User: The target is a PIN domain-containing protein from Chloroflexota, and the binder is a nanobody. How does the starting design sit on it?
Target sequence: MAQRSLRIFVDTSVIIAAVLSPSGGARQVFLLGEAGILHLIVGSNVLREADEVVRRKIPESLPLLAQLLTASHIETSRKPTEKESKTAQTHVLYLPDALVLAEAIATQPDWFITHDKEHFLNQRSNMQLSFAIGTPGDLILAIKANYRDS
Starting nanobody sequence: QVQLVESGGGLVQAGGSLRLSCAASGRPLFLFNMAWFRQAPGKEREFVAAVSVDGSTNYADSVKGRFTISRDNAKNTVFLQMNSLKPEDTAVYYCAAQNPHRKTFTPETFLYWGQGTQVTVSS

Predicted structure:
Amino acid sequence: MAQRSLRIFVDTSVIIAAVLSPSGGARQVFLLGEAGILHLIVGSNVLREADEVVRRKIPESLPLLAQLLTASHIETSRKPTEKESKTAQTHVLYLPDALVLAEAIATQPDWFITHDKEHFLNQRSNMQLSFAIGTPGDLILAIKANYRDS
Amino acid sequence: QVQLVESGGGLVQAGGSLRLSCAASGRPLFLFNMAWFRQAPGKEREFVAAVSVDGSTNYADSVKGRFTISRDNAKNTVFLQMNSLKPEDTAVYYCAAQNPHRKTFTPETFLYWGQGTQVTVSS
Repeated sequence: MAQRSLRIFVDTSVIIAAVLSPSGGARQVFLLGEAGILHLIVGSNVLREADEVVRRKIPESLPLLAQLLTASHIETSRKPTEKESKTAQTHVLYLPDALVLAEAIATQPDWFITHDKEHFLNQRSNMQLSFAIGTPGDLILAIKANYRDS
Repeated sequence: QVQLVESGGGLVQAGGSLRLSCAASGRPLFLFNMAWFRQAPGKEREFVAAVSVDGSTNYADSVKGRFTISRDNAKNTVFLQMNSLKPEDTAVYYCAAQNPHRKTFTPETFLYWGQGTQVTVSS
């Protein structure tokens, strides 16, 4: 019961960073998903946005995007309920980010990882959510700290 | 959902020691900052000690130097070692969990609470 893979909701900024940087923290999170150490989750709106960005900005990386998503065994979240969407909007006024947060709420993750400073990282201290918000680097440090303390 | 269950309370003479434990289930403890609060009869619930996910600790001035909070993430357990106990330490002690991005240790920033364990220090 107390032993399960951590559930990590991944936003668009992290997916794009993983595509662009083979040695960065975002890519490391995807590799941990591939290894079965982390359970990665993404929303339908995150997937659509990531696909749109890669097609527009770096279309040659579409095969890599597909490979990262498939190899990491990423789960696609269900559609958020109206209640979950309203809860997200109490924390984030910018509707596209509120939708992403609603998708995260629907999945009941342990962490929501992002690089979005304006709408998530700089605002997180005021959010009463059941999960943490951080960067891929924050997550990796938290995992390492748990290993040292065990 | 996280369930928190405190144990180790009891009756002790002034100057004595007790070790409180808080067993967590449902989600891994290392996801949270963990804290102990206490509430004496007729008083408000007050902060005692916290251990954050990065291992840093914080203590109320009234217990600093006498109490030590620690966590064992492998056992999903938090401890409060209470030494040099005084009658004013008499209270129900609560274990609580908050997300690591919260900046304060006030009751409203905590998501999960245990049901409490009684500590009574006789003079």

Reply: Both the complexes and the verdicts on binding here are computed, from modelled structures and scores of their interfaces; nothing is measured. Numbering runs sequentially along each chain, so it is not a standard antibody scheme.

In the model, CDR1 and CDR3 do most of the work. In CDR1, binder R27 forms a salt bridge with target D110, despite target R4 nearby, and hydrogen-bonds to the backbone of P109 and S130. Binder F30 packs against target L6 and N146, and L31 against L6 and D110. In CDR3, N99 bonds to the backbone of target L129 and F131, H101 to that of R124, M127 and I133, and R102 to that of S125. P100 rests on target A132, and L111 on Q128, L129 and S130. CDR2 contributes little.

User: The first candidate combines two substitutions, F30L in CDR1 and R102I in CDR3. What happens?

Reply: Predicted binding is greatly reduced, so the starting design remains the running best. F30 covers target L6 and N146, while R102 bonds to the backbone of S125 and to Q128. The variant's model gives no dependable placement, so its new contacts can't be read. Isoleucine has no polar side chain to replace arginine's hydrogen bonds, which may contribute, but the two changes are not separated.

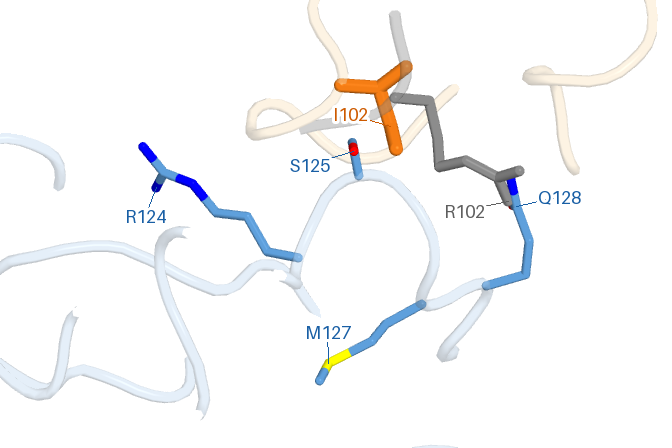
Close-up of R102I near target residues R124, S125, M127 and Q128, with the old side chain gray, the new one orange and the target's residues blue. The close-ups each come from a single predicted structure, whose polar contacts are dashed; the text follows the consensus of the predictions, so the two can differ.

User: What about R27Y alone, in CDR1 of the starting design?

Reply: This substitution is predicted to impair binding severely, and it is not kept. R27 pairs with target D110 and also bonds to the backbone of P109 and S130. Tyrosine carries no positive charge, so losing the salt bridge is a likely reason. The model doesn't settle on a pose that would show what Y27 touches instead.

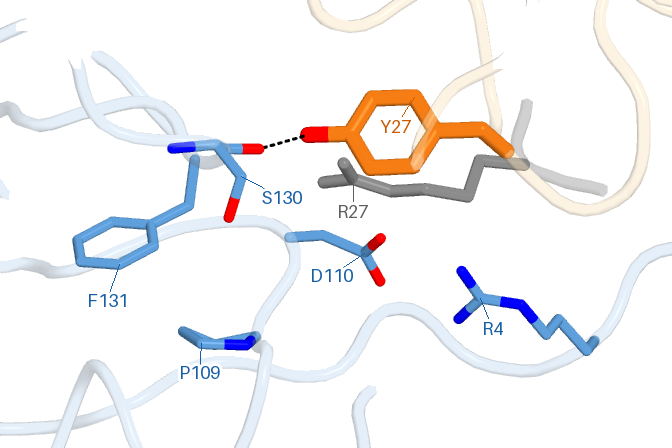
Close-up of R27Y with target residues R4, P109, D110, S130 and F131.

User: The next candidate pairs F32I in CDR1 with H101T in CDR3. How does it compare with the running best?

Reply: Much worse: predicted binding drops sharply, and the starting design stands. F32 only grazes target S130, whereas H101 bonds to the backbone of R124, M127 and I133 and lies against R124 and A132. Threonine is polar but smaller than histidine, so it may not fill the same space. That is an inference, since the pose is unreliable and the substitutions came together.

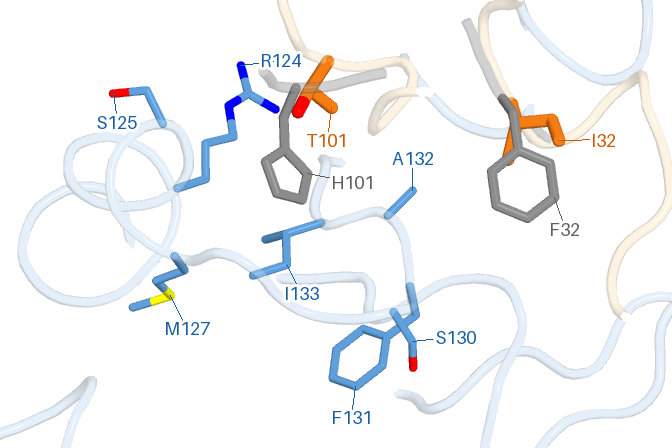
Close-up of H101T and F32I with target residues R124, S125, M127, S130, F131, A132 and I133.

User: And F30I by itself, again on the starting design?

Reply: Predicted binding is reduced, plainly though not as drastically as in the candidates so far. The starting design is retained. F30 packs on target L6, in a loop, and N146, in a helix. Isoleucine is also greasy but smaller and lacks the aromatic ring, so it probably covers this patch less well. Its actual contacts can't be read with confidence.

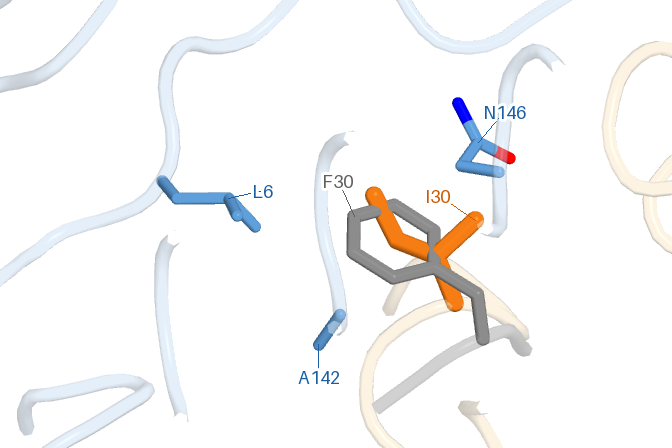
Close-up of F30I with target residues L6, A142 and N146.

User: Now two CDR3 substitutions, H101F and L111W. Does the larger aromatic surface matter?

Reply: It doesn't help: the pair is predicted to impair binding by a wide margin, and the starting design stays in place. Phenylalanine keeps a ring at 101 but can't make histidine's side-chain hydrogen bonds to the target backbone, a plausible cost. At 111, tryptophan replaces a leucine resting on target Q128, L129 and S130. No trustworthy pose emerges, and the two effects can't be told apart.

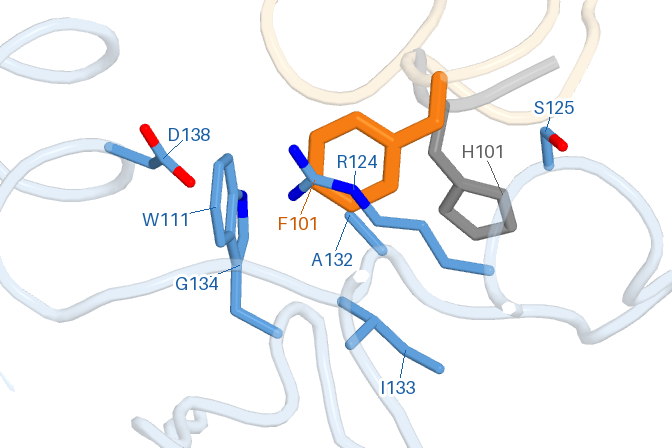
H101F laid onto the earlier design's pose, with target residues W111, R124, S125, A132, I133, G134 and D138.

User: The next candidate joins V53G in CDR2 with R102Q in CDR3. What is the outcome?

Reply: Predicted binding is improved, and both substitutions carry forward in a new running best. Q102 keeps the hydrogen bond to the backbone of target S125 and packs on that residue, though the bond to Q128 goes. Glutamine stays polar without arginine's charge, which may suit this spot beside target R124. Position 53 touches the target only faintly before and after.

Elsewhere, framework R71 gains a salt bridge with target D149, and N73 gains a backbone-to-backbone hydrogen bond with it; K103 loses its packing on S125. Which substitution deserves the credit is unresolved.

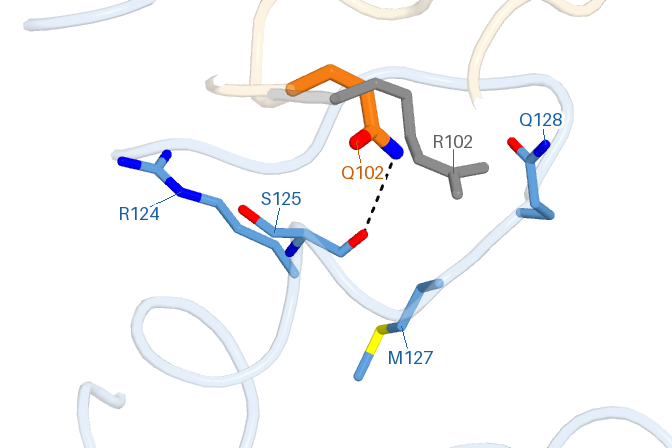
Close-up of R102Q with target residues R124, S125, M127 and Q128.

User: Starting from that design, what do P28T in CDR1 and L111Y in CDR3 do together?

Reply: They are predicted to impair binding strongly, so the running best keeps P28 and L111. Both residues make only light contact beforehand, P28 with target M1 and L111 with Q128, L129 and S130. Such modest contacts don't explain so large a loss, and the variant has no well-defined pose to consult.

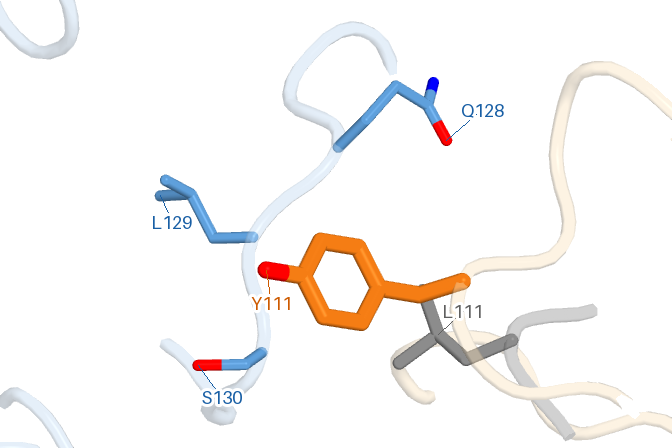
Close-up of L111Y with target residues Q128, L129 and S130.

User: Another candidate has R27I in CDR1 and N99Y in CDR3. Where does that leave the binder?

Reply: In a different place on the target, with predicted binding reduced; the running best is unchanged. Y99 now packs among target L47, D51, L65, A66 and L69 and bonds to D51, instead of N99 holding the backbone of L129 and F131. I27 has no steady contact, and being uncharged it can't replace R27's salt bridge with D110. The double change doesn't show which substitution drives the shift.

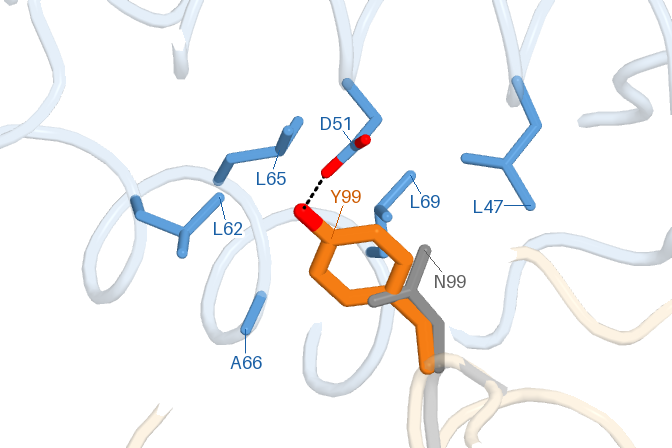
Close-up of N99Y with target residues L47, D51, L62, L65, A66 and L69, the old binder laid onto the new pose.

User: How does P28L fare as a single CDR1 substitution?

Reply: Badly: predicted binding is far lower than for the running best, which is kept. P28 merely brushes target M1, so the known contacts give no clear reason. L28 has no reliable modelled position either. The prediction does show, however, that a residue with little direct contact can still be costly to change.

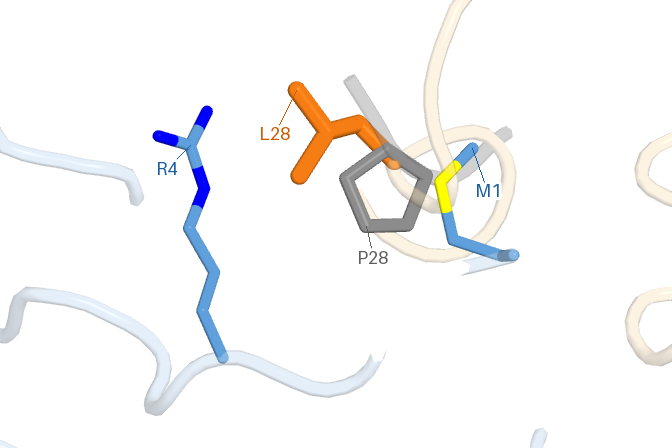
P28L laid onto the earlier design's pose, with target residues M1 and R4.

User: What of N99K and H101Y, both in CDR3?

Reply: The pair causes a large predicted loss, and neither is carried forward. In the running best, N99 bonds to the backbone of target L129 and F131, and H101 to that of R124 and I133. Lysine and tyrosine can both hydrogen-bond, but both are larger than the residues they replace, so crowding is possible. The uncertain pose can't confirm it, or divide the blame.

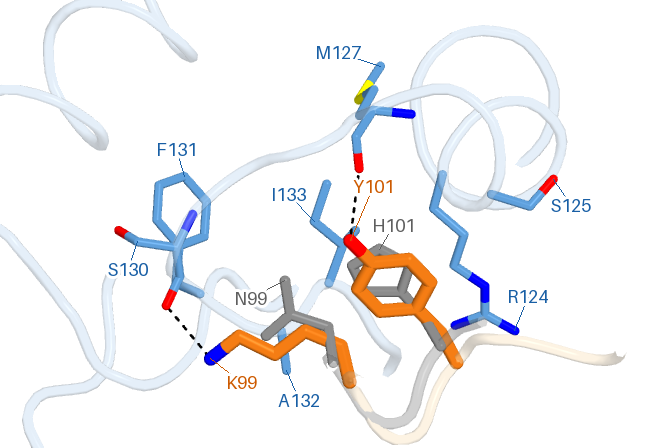
Close-up of H101Y and N99K with target residues R124, S125, M127, S130, F131, A132 and I133.

User: The same two positions now take N99H and H101Q. Is the result any different?

Reply: No, predicted binding again falls far below the running best, which stays as it was. Histidine is bulkier than asparagine at 99, while glutamine at 101 is polar but lacks the ring that H101 lays against target R124, A132 and I133. Either change could hurt; with no firm pose, the cause remains open.

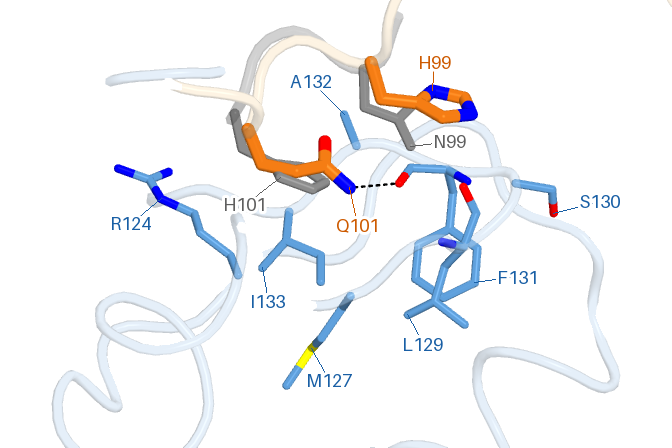
Close-up of H101Q and N99H with target residues R124, M127, L129, S130, F131, A132 and I133.

User: Back in CDR1, what happens with R27H plus F30G?

Reply: Together they are predicted to impair binding heavily, and the running best keeps R27 and F30. Glycine has no side chain to cover target L6 and N146, and histidine is usually much less charged than arginine, so it may pair poorly with D110. The model is too unsure to show the new contacts, and the shares of the loss are unknown.

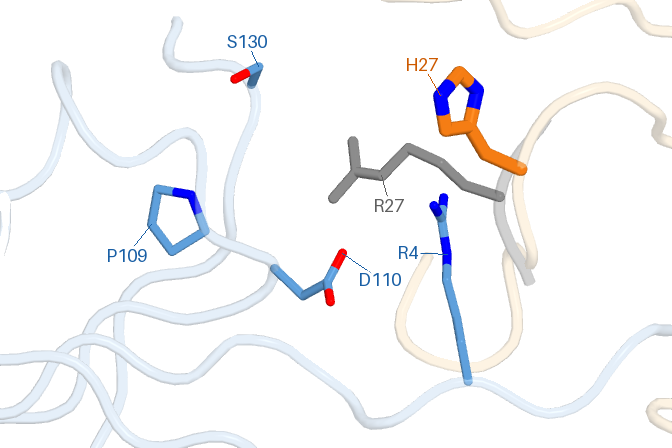
R27H laid onto the earlier design's pose, with target residues R4, P109, D110 and S130.

User: Next comes D54Y in CDR2, alone. What does it do?

Reply: Predicted binding is improved, and D54Y joins V53G and R102Q in the new running best. D54 barely reaches target A145 and R148. Y54 packs on W111, D138, L141 and A142, while its backbone hydrogen-bonds to R148. The larger, aromatic side chain likely gains by covering this partly greasy surface.

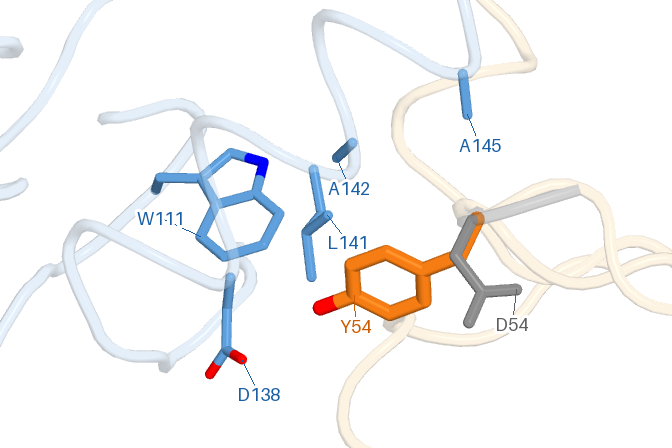
Close-up of D54Y with target residues W111, D138, L141, A142 and A145.

User: And if that tyrosine becomes leucine, as Y54L?

Reply: Predicted binding is greatly reduced, so Y54 stays. L54 still packs on target L141 but loses W111, D138 and A142, along with the backbone bond to R148. Framework R71 and N73 also lose packing on D149, and N73 its backbone bond there. Leucine is greasy but smaller and not aromatic, which probably explains the poorer coverage.

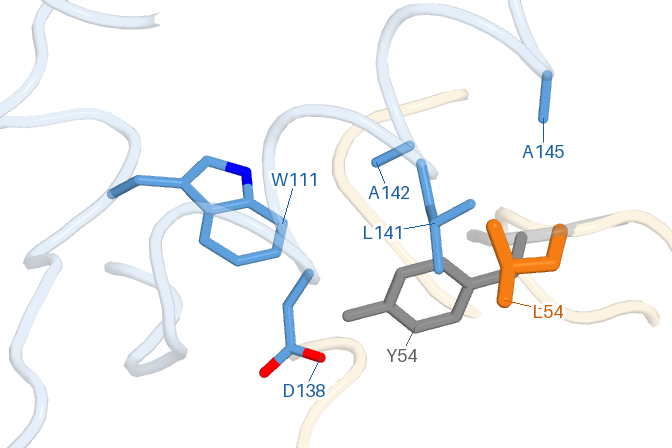
Close-up of Y54L with target residues W111, D138, L141, A142 and A145.

User: One candidate pairs F30I in CDR1 with N99I in CDR3. How does it rank?

Reply: Far behind the running best in predicted binding, so neither substitution is adopted. F30I alone already weakened the prediction in the starting design. Here isoleucine also replaces N99, and its side chain can't hydrogen-bond to the backbone of target L129 and F131. That loss may add to the damage, though the pose is unclear and N99I is never tested alone.

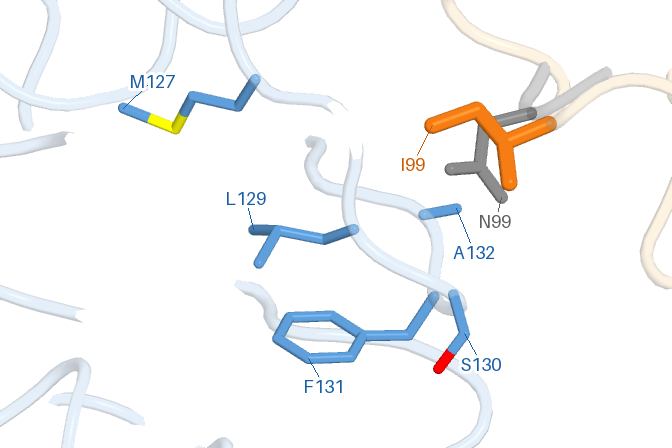
Close-up of N99I with target residues M127, L129, S130, F131 and A132.

User: Which design comes out best overall, and what does this target want from a binder?

Reply: The best is the starting design with V53G, R102Q and D54Y. Its predicted binding is far better than the start's, though its modelled interface is only moderately confident and real binding is unknown.
Final nanobody sequence: QVQLVESGGGLVQAGGSLRLSCAASGRPLFLFNMAWFRQAPGKEREFVAAVSGYGSTNYADSVKGRFTISRDNAKNTVFLQMNSLKPEDTAVYYCAAQNPHQKTFTPETFLYWGQGTQVTVSS

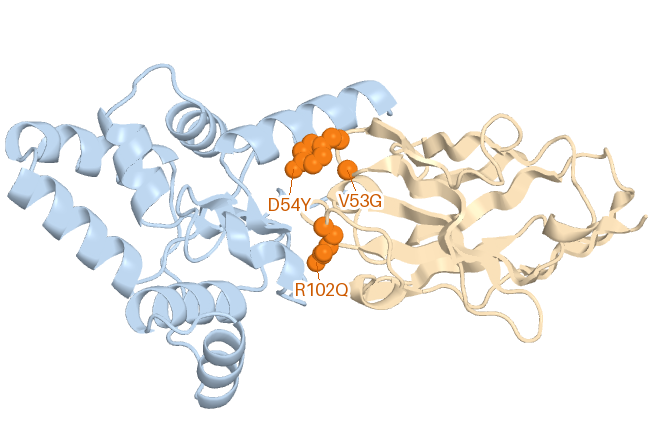
The whole final complex, target pale blue and binder pale orange, with the side chains that differ from the start as orange spheres.

The predictions favor a binder that holds the following positions:

In CDR1, keep a positive charge at R27 for target D110; the neutral tyrosine fails even alone. Keep an aromatic at F30 over L6 and N146, since isoleucine alone is worse. Leave P28 in place: leucine alone is costly, for reasons the contacts don't reveal.

In CDR2, put a large aromatic at 54 against W111, L141 and A142. This is the clearest lesson, because both aspartate and leucine do worse there in single comparisons.

In CDR3, N99 appears to want a small polar side chain, and H101 a ring that can also hydrogen-bond without tyrosine's extra size. Every replacement tried at either position loses, but always alongside another substitution, so these remain tentative. The same doubt covers L111, where tryptophan and tyrosine both appear in losing pairs. At 102, a polar, uncharged glutamine suits S125, though its benefit is not separated from V53G.

What to avoid, then, is trading away the charge at 27, the aromatic rings at 30 and 54, or the polar groups that reach the target's backbone from CDR3.